User: How does the starting design sit on its target, bacterial GrpE?

Target sequence: MADKKEKLKNLKKELEELKKQKEEYLAGWQRSQADLSNYKKEEIARIGELLKYSTEELILKIFPILDNFETAEKAVSKDLKDNEHFKGVLQIKAQLKSLLKSLGLEEIKTVGEKFNPNFQEVVKEVEIKEKESGTITEEIQKGYTLHGKVLRPAKVKVVK

Starting binder: MRRPSPEEIPRRPRRRFARIISEILEVADYHLRKLSRRAPSPGRGEDFDDAAAILALLRAIRRQLREIQRLFRRR

The two are predicted to dock like this:
Amino acid sequence: MADKKEKLKNLKKELEELKKQKEEYLAGWQRSQADLSNYKKEEIARIGELLKYSTEELILKIFPILDNFETAEKAVSKDLKDNEHFKGVLQIKAQLKSLLKSLGLEEIKTVGEKFNPNFQEVVKEVEIKEKESGTITEEIQKGYTLHGKVLRPAKVKVVK
Amino acid sequence: MRRPSPEEIPRRPRRRFARIISEILEVADYHLRKLSRRAPSPGRGEDFDDAAAILALLRAIRRQLREIQRLFRRR
């Protein structure tokens, strides 16, 4: 009688220990499966960011070229605008802007819009009695978004 | 099997970008050649100054696009 009770008590104890081990292995296996799933998500996201960075880096290097076009167009006399080679410059600009738009680049809207610090940077405030405060009056430097992300804010003058 | 490097990420968008940049460079080179071969016309000084400004702009555009093209080839 006592020997049978002691054996049963030992079997129950061993069963409980095996149940604990099983639960620990299952939890570990479930954690490993979750870690693998998270790793796969992170790797896909990393590849997406690498593609984004490659395009963004190249676009940022094109901005000085676009700024040179804007500066030259402001400085050009009326007679130069009909020049064959200046029209060639404008053709180059149009082709480059078309390429950038196909990559998801968009110009930030400025003149006539309400100032928004997410998209524009104020370089000067002006007083104009007939215009609402916060209205953008002049674009000093073009700003751009890439797939909705601001790469460079526009530089603007706003009504005080 | 070796893990591909980041530079081996899809080539199709890179080739399209490089082709379009090369096409833009051809337009720039065309106008640079035509403008550089022109004898100074017996015109006003303003015409000469305008030609020099366009030439400088075209040279700057070509230089900057070649720099971008060079960086794109490394990737």
């Amino acid at each position: 009688m006592a020997d049978k009770k002691e054996k049963l008590k030992n079997l129950k104890k061993e069963l409980e220990e095996l149940k604990k081990q099983k639960e620990e292995y299952l939890a570990g296996w479930q954690r490993s499966q979750a870690d693998l799933s998270n790793y796969k998500k992170e790797e896909i996201a990393r590849i997406g960011e690498l593609l984004k960075y490659s395009t963004e880096e190249l676009i940022l290097k094109i901005f000085p070229i676009l700024d040179n076009f804007e500066t030259a167009e402001k400085a050009v006399s009326k007679d130069l605008k009909d020049n064959e080679h200046f029209k060639g410059v404008l053709q180059i600009k149009a082709q480059l802007k078309s390429l950038l738009k196909s990559l998801g680049l968009e110009e930030i809207k400025t003149v006539g819009e309400k100032f928004n610090p997410n998209f524009q940077e104020v370089v000067k405030e002006v007083e104009i009695k007939e215009k609402e405060s916060g209205t953008i009056t002049e674009e000093i430097q073009k700003g751009y978004t890439l797939h909705g992300k601001v790469l460079r804010p526009a530089k603007v003058k706003v009504v005080k | 099997m070796r893990r591909p490097s980041p530079e081996e990420i899809p080539r199709r968008p890179r080739r399209r970008f490089a082709r379009i940049i090369s096409e833009i460079l051809e337009v720039a080179d065309y106008h640079l050649r035509k403008l550089s071969r022109r004898a100074p016309s017996p015109g006003r000084g303003e015409d000469f100054d305008d030609a020099a400004a366009i030439l400088a702009l075209l040279r700057a555009i070509r230089r900057q696009l070649r720099e971008i093209q060079r960086l794109f080839r490394r990737r």

Advisor: This 75-residue minibinder lays two helices against a largely helical, hydrophobic surface. On its first helix, Phe17, Ile21 and Ile24 cover a target patch that includes Leu58, Ile92 and Leu99, while His31 hydrogen-bonds to target His85. Its second helix runs from target Leu80 past Ile65 to Leu58. All structures and effects on binding here come from computation, not experiment. Each round is compared with the parent sequence, the best design so far.

User: What happens with p.Leu35Lys plus p.Ile54Val? Leu35 touches target His85, and Ile54 touches target Leu80, His85 and Phe86.

Advisor: Predicted binding is greatly reduced, and the pair is dropped. The model finds no reliable placement for the binder, so new contacts cannot be read. Adding charge and trimming a hydrophobic side chain near the same patch could both be costly, but their effects cannot be separated.

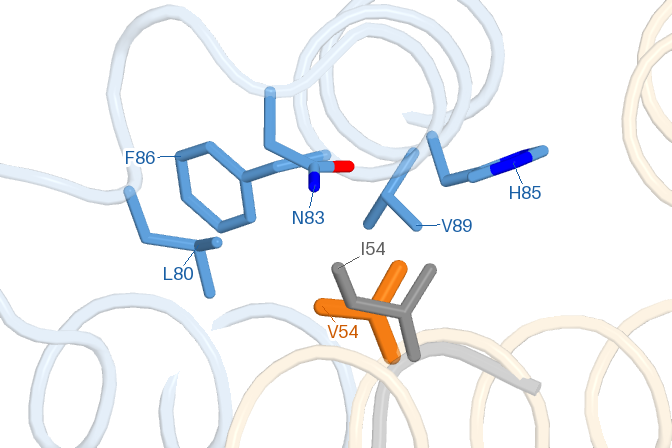
The p.Ile54Val site with target Leu80, His85 and Phe86, showing the old side chain in gray, the new in orange and target residues in blue. Only one of the repeated predictions is pictured each time, with dashes for its possible hydrogen bonds; some don't hold up in repeat predictions, and the text doesn't count them.

User: And p.Pro10Leu? The proline only grazes target Leu51.

Advisor: Predicted binding is improved, so Leu10 enters the parent sequence. It rests against target Leu50 and Ser54. Binder Arg3 also gains a salt bridge to target Glu43, though it lies near the like-charged Arg46. Leucine probably helps by reaching farther across the hydrophobic surface, and it generally suits a helix better.

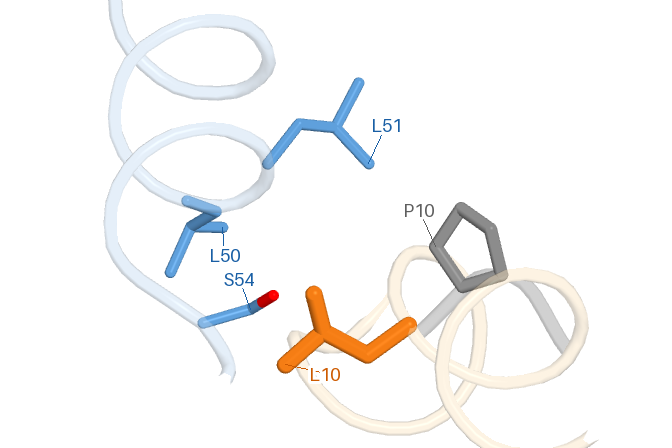
Target Leu50, Leu51 and Ser54 around p.Pro10Leu, with the old binder overlaid on the new pose.

User: What about p.Ser36Ala, where the serine has no stable contact with the target?

Advisor: Predicted binding is essentially unchanged. Alanine makes no lasting contact either, so the position seems to lie outside the interface. Ser36 stays.

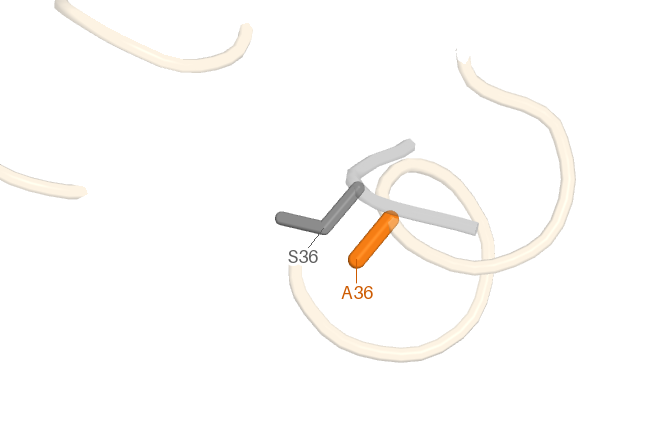
The p.Ser36Ala site, with no target residue near enough to draw.

User: Binder Leu71 leans on target Lys61. What does p.Leu71Ile do?

Advisor: It leaves predicted binding about the same, and Leu71 remains. Isoleucine meets the same lysine, whose long carbon chain can presumably accommodate either shape.

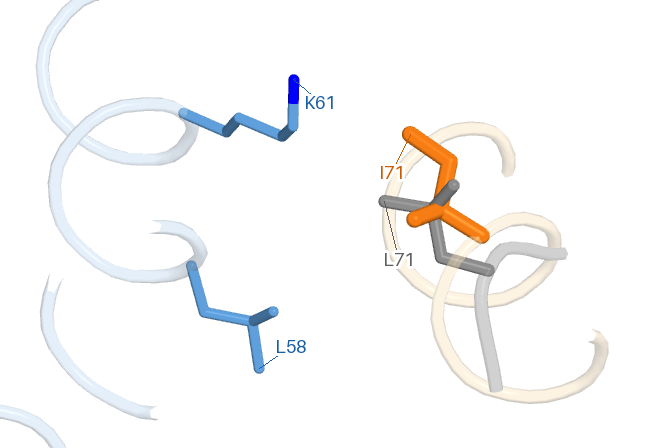
The p.Leu71Ile mutation beside target Leu58 and Lys61.

User: How does p.Ile54Phe fare? In the parent sequence, Ile54 contacts target Leu80, Asn83, His85 and Phe86.

Advisor: Predicted binding is sharply reduced, and Ile54 is retained. The ring keeps target Leu80 and Phe86 and reaches Ala72 and Val76, but leaves Asn83 and His85. Binder Ile61 gains target Asn68, while binder Ile24, His31 and Asp50 lose their packing against Ile92, His85 and Leu80, respectively. In this sequence, the added bulk seems to come at the expense of fit elsewhere.

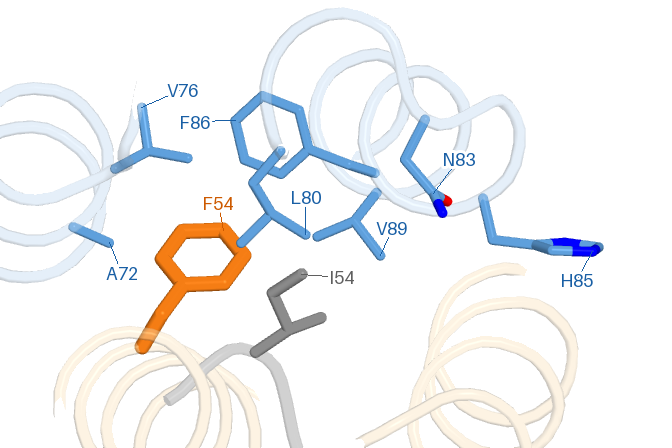
The p.Ile54Phe mutation among target Ala72, Val76, Leu80, His85 and Phe86.

User: Binder Arg14 holds no consistent target contact. What comes of p.Arg14Phe?

Advisor: There is no real change in predicted binding, so Arg14 stays. Phenylalanine settles against target Ser54 and Leu58, while binder Arg3 loses Glu43 and Arg46. The gain and loss may cancel, or neither may matter much.

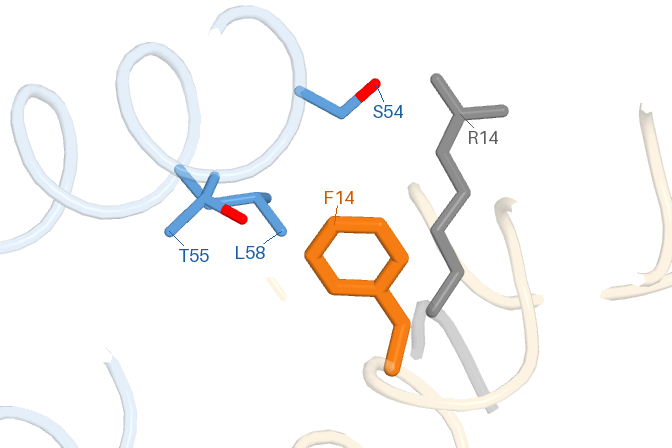
The p.Arg14Phe mutation near target Ser54, Thr55 and Leu58.

User: What about p.Phe17Leu? That ring sits against target Leu58, Ile62, Leu99 and Leu103.

Advisor: Predicted binding holds level, and the parent sequence keeps Phe17. Leucine gives up target Ile62 but still touches the leucines, suggesting that this patch accepts a sizeable hydrophobic side chain without requiring a ring.

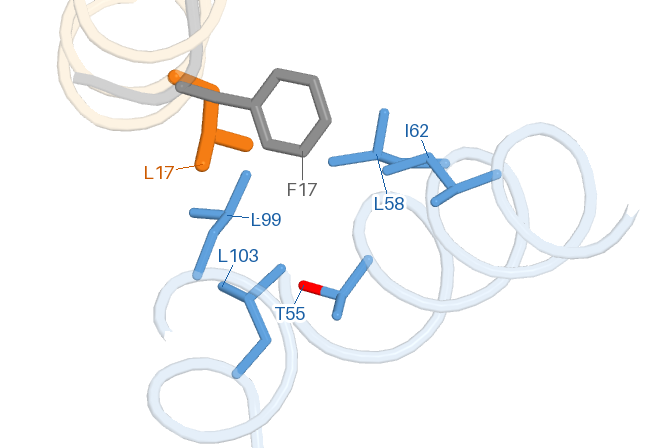
Target Leu58, Ile62, Leu99 and Leu103 around p.Phe17Leu.

User: And p.Asp50Gln, where the aspartate lies against target Leu80?

Advisor: Predicted binding is unchanged, and the mutation is set aside. Glutamine touches the same leucine, so the negative charge appears dispensable.

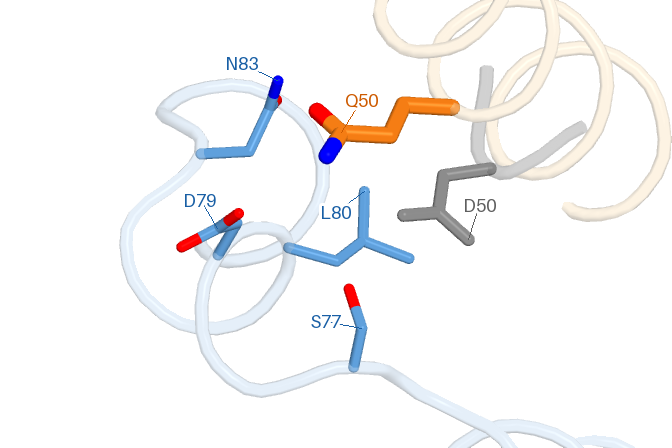
The p.Asp50Gln mutation near target Ser77, Asp79, Leu80 and Asn83.

User: Binder Ile20 touches target Leu99. What follows from p.Ile20Glu?

Advisor: Predicted binding stays about where it was, as does the parent sequence. Glutamate still meets target Leu99. The position is probably exposed enough for the side chain's carbons to make contact while its charge remains in water.

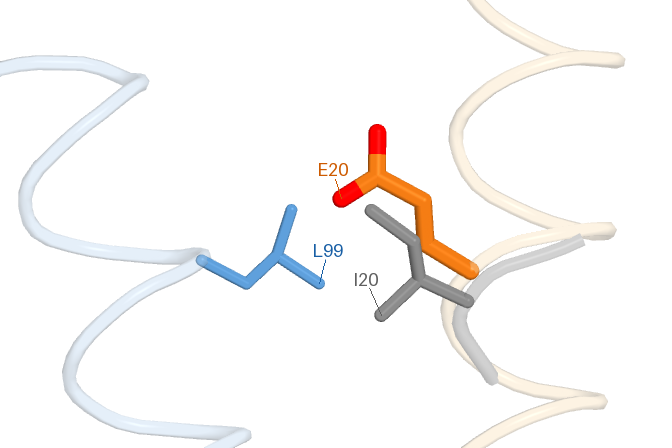
The p.Ile20Glu mutation next to target Leu99.

User: What does p.Lys34Gln do? The lysine rests on target His85.

Advisor: It makes no appreciable difference to predicted binding, and Lys34 remains. Glutamine rests on the same histidine, so this contact apparently needs no positive charge.

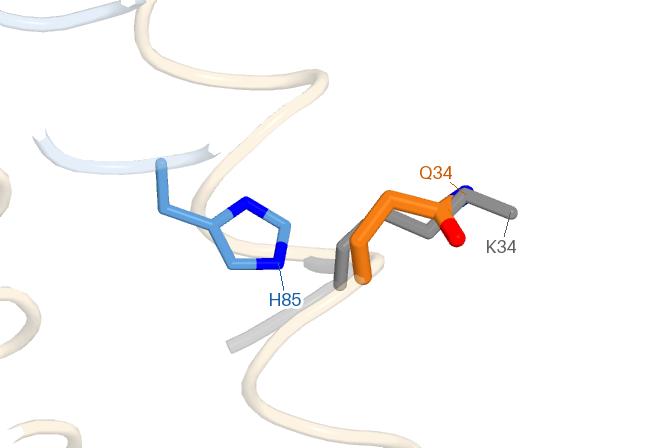
The p.Lys34Gln mutation next to target His85.

User: How about p.Ile24Ala, given that Ile24 contacts target Ile92, Gln95 and Leu96?

Advisor: Predicted binding is about the same, so Ile24 is kept. Alanine only brushes target Ile92 and Gln95. Binder Arg16, Ile20 and Val27 pick up target Leu99, Gln95 and Gly88, respectively, while binder Pro6 loses Leu50 and Ile54 loses Phe86. Neighbors may compensate as the helix settles around the smaller residue.

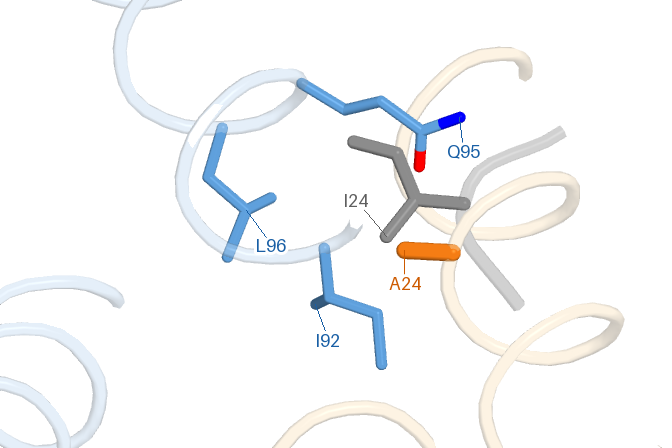
The p.Ile24Ala mutation facing target Ile92, Gln95 and Leu96.

User: What happens with p.Pro6Leu and p.Asp50Glu together? Pro6 touches target Leu50, and Asp50 touches target Leu80.

Advisor: The pair leaves predicted binding unchanged and is not adopted. Binder Leu6 meets target Ile47 instead, and Glu50 keeps Leu80 while hydrogen-bonding to Ser77. Binder Arg3 loses target Glu43 and Arg46. These exchanges may balance out, and an exposed hydrogen bond often adds little because water competes for it.

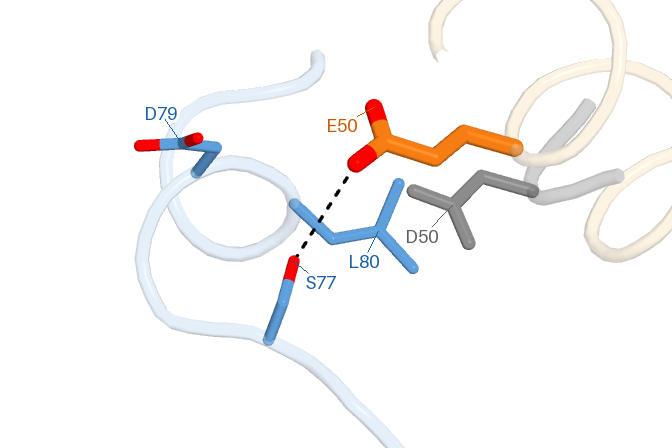
The p.Asp50Glu mutation near target Ser77, Asp79 and Leu80.

User: In the parent sequence, Leu57 contacts target Val89. What about p.Leu57Val?

Advisor: Predicted binding shows no clear shift, and Leu57 stays. Valine touches target Ala72 as well as Val89, while binder Ile9 loses target Leu51. Leucine's full length seems unnecessary here.

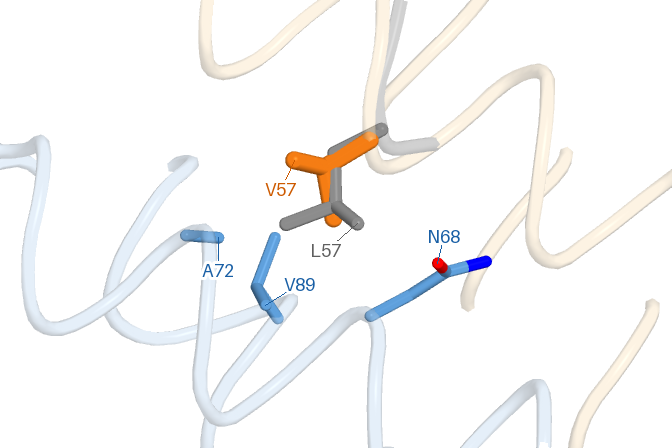
Target Asn68, Ala72 and Val89 around p.Leu57Val.

User: And p.Leu65Met? Binder Leu65 sits against target Ile65.

Advisor: Predicted binding is reduced, so the mutation is discarded. Methionine still touches target Ile65, and the contacts do not explain the drop. Its longer, more flexible chain may fit less well between the helices.

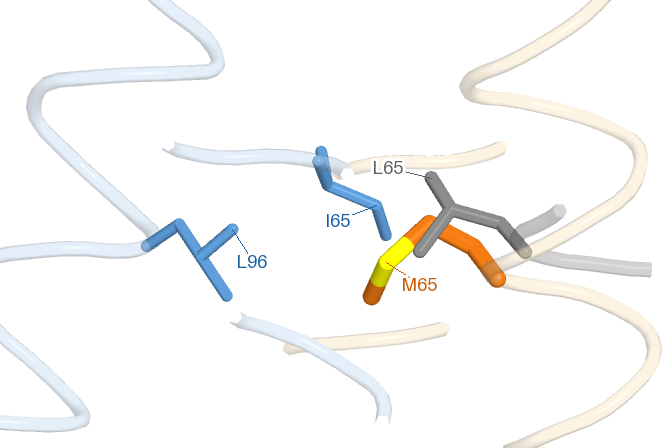
The p.Leu65Met mutation near target Ile65 and Leu96.

User: What of p.Arg16Ala with p.Ile54Thr? Arg16 hydrogen-bonds to target Ser102, and Ile54 contacts target Leu80, Asn83, His85 and Phe86.

Advisor: Predicted binding is reduced by a wide margin, and neither mutation is kept. Binder Ala16 has no lasting contact, Thr54 retains only target His85, and Arg3 stops packing against target Arg46. A small polar residue plausibly covers target Leu80 and Phe86 poorly, but the lost hydrogen bond could also contribute.

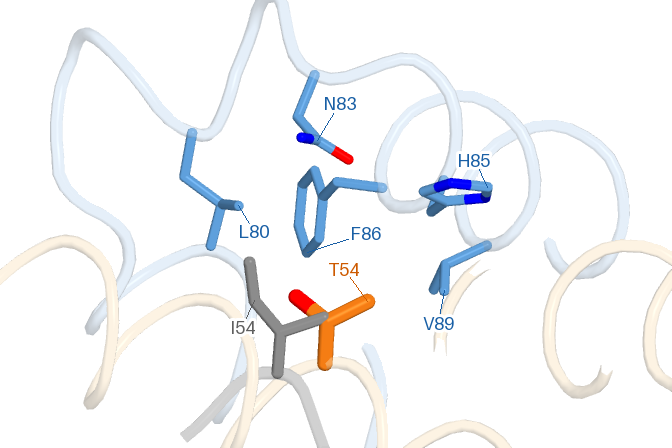
The p.Ile54Thr mutation near target Leu80, Asn83, His85 and Phe86.

User: Binder Arg38, in the loop, has no persistent target contact in the parent sequence. What does p.Arg38His do?

Advisor: Predicted binding is unaffected, and Arg38 remains. Histidine finds no regular partner either, so this loop position probably contributes little in this pose.

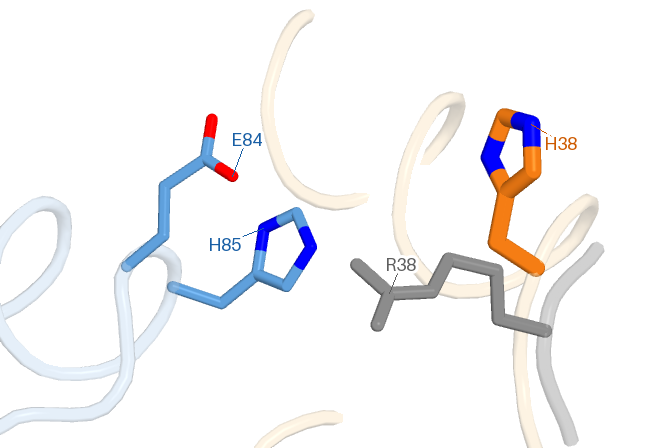
The p.Arg38His mutation near target Glu84 and His85.

User: How do p.Ile24Ser and p.Leu57Ala fare together? Ile24 touches target Ile92, Gln95 and Leu96, and Leu57 touches target Val89.

Advisor: Predicted binding is roughly unchanged, and the parent sequence stands. Binder Ser24 hydrogen-bonds to target Gln95, while Ala57 just grazes Ala72. Binder Arg16, Ile20 and Val27 gain the same contacts as with Ala24, and Arg3 loses target Glu43 and Arg46. Neither position seems to need bulk, perhaps because nearby residues take up the slack.

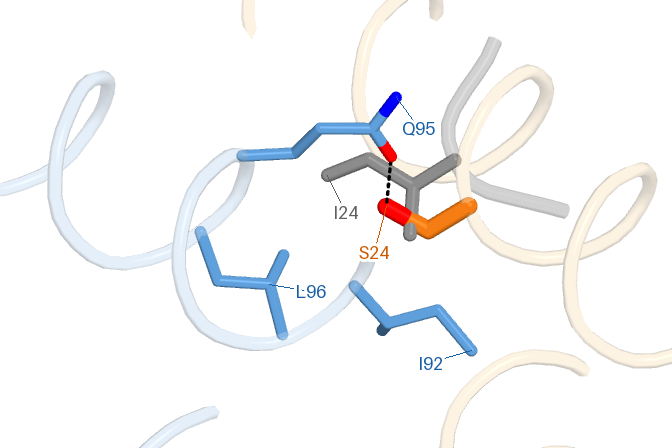
The p.Ile24Ser mutation facing target Ile92, Gln95 and Leu96.

User: What about p.Ile54Phe with p.Leu65Ile? Ile54 contacts target Leu80, Asn83, His85 and Phe86, and Leu65 contacts target Ile65.

Advisor: Predicted binding is improved, and both mutations join the parent sequence. The pose shifts, with binder Phe54 nestling among target Ala72, Ala75, Val76, Leu80 and Phe86, and binder Ile65 scarcely touching target Ile65. Binder Arg14 gains target Leu58 and a hydrogen bond to the Ser54 backbone, and Phe17 gains Thr55. Binder Phe17 and Ile20 release target Leu99, and Asp50 releases Leu80.

Since Phe54 alone greatly reduces predicted binding, the change at binder position 65 may allow a pose that accommodates the ring. That mutation is not tested alone, so the credit belongs to the pair.

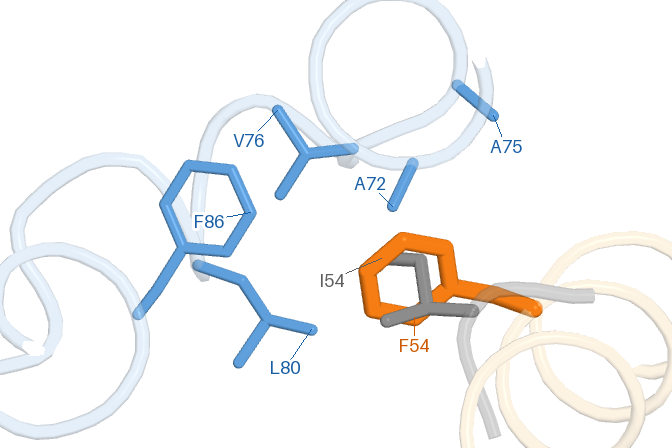
Target Ala72, Ala75, Val76, Leu80 and Phe86 around p.Ile54Phe, with the old binder overlaid on the new pose.

User: Binder Ile24 now touches target Ile92 and Gln95. What does p.Ile24Leu do?

Advisor: Predicted binding is no different to speak of, so Ile24 stays. Leucine keeps those contacts and adds target Leu96, consistent with a position that tolerates varied side chains.

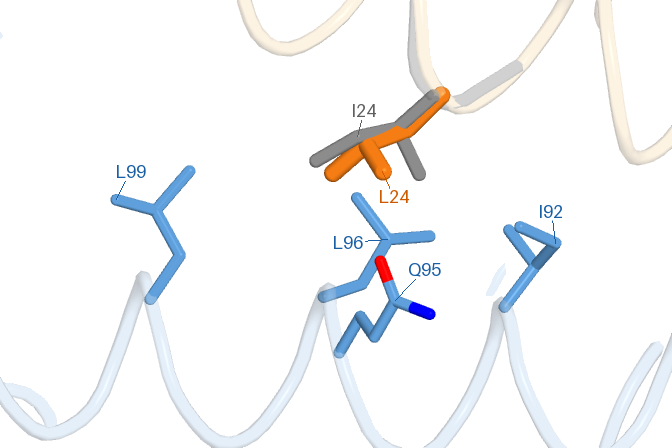
The p.Ile24Leu mutation near target Ile92, Gln95, Leu96 and Leu99.

User: Which design is best overall?

Advisor: The one carrying p.Pro10Leu, p.Ile54Phe and p.Leu65Ile. Its predicted binding is greatly improved over the start, and its interface is modelled with confidence.

Final sequence: MRRPSPEEILRRPRRRFARIISEILEVADYHLRKLSRRAPSPGRGEDFDDAAAFLALLRAIRRQIREIQRLFRRR

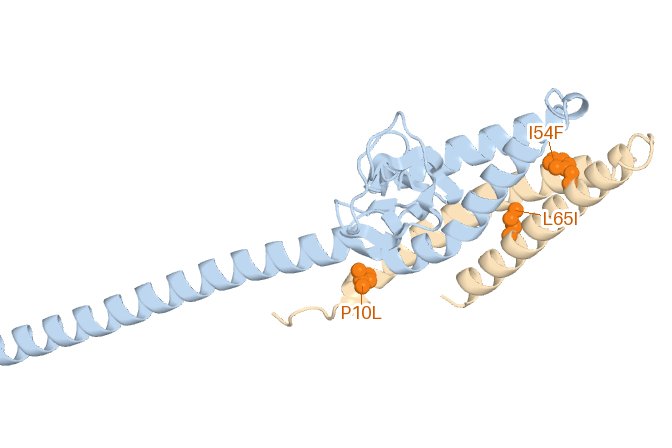
The whole final complex, with the target pale blue, the binder pale orange and side chains that differ from the start as orange spheres.

User: What does this target want from a binder?

Advisor: The predictions favor hydrophobic coverage along both binder helices. On the first, they favor leucine at position 10, against target Leu50 and Ser54, and a sizeable nonpolar residue at 17, near target Leu58 and Leu103. On the second, they favor phenylalanine at 54, against the target patch from Ala72 to Phe86, when paired with isoleucine at 65. Binder His31 and Gln64 hydrogen-bond to target His85 and Asn68 in both the starting and final models, though neither is tested by mutation.

Binder positions 20, 24, 34, 50, 57 and 71 tolerate the substitutions tried, and extra contacts do not automatically improve predicted binding. The predictions argue against methionine at 65 and against phenylalanine at 54 while Leu65 remains. Smaller or polar residues at 54 also look risky, although that evidence comes only from paired mutations.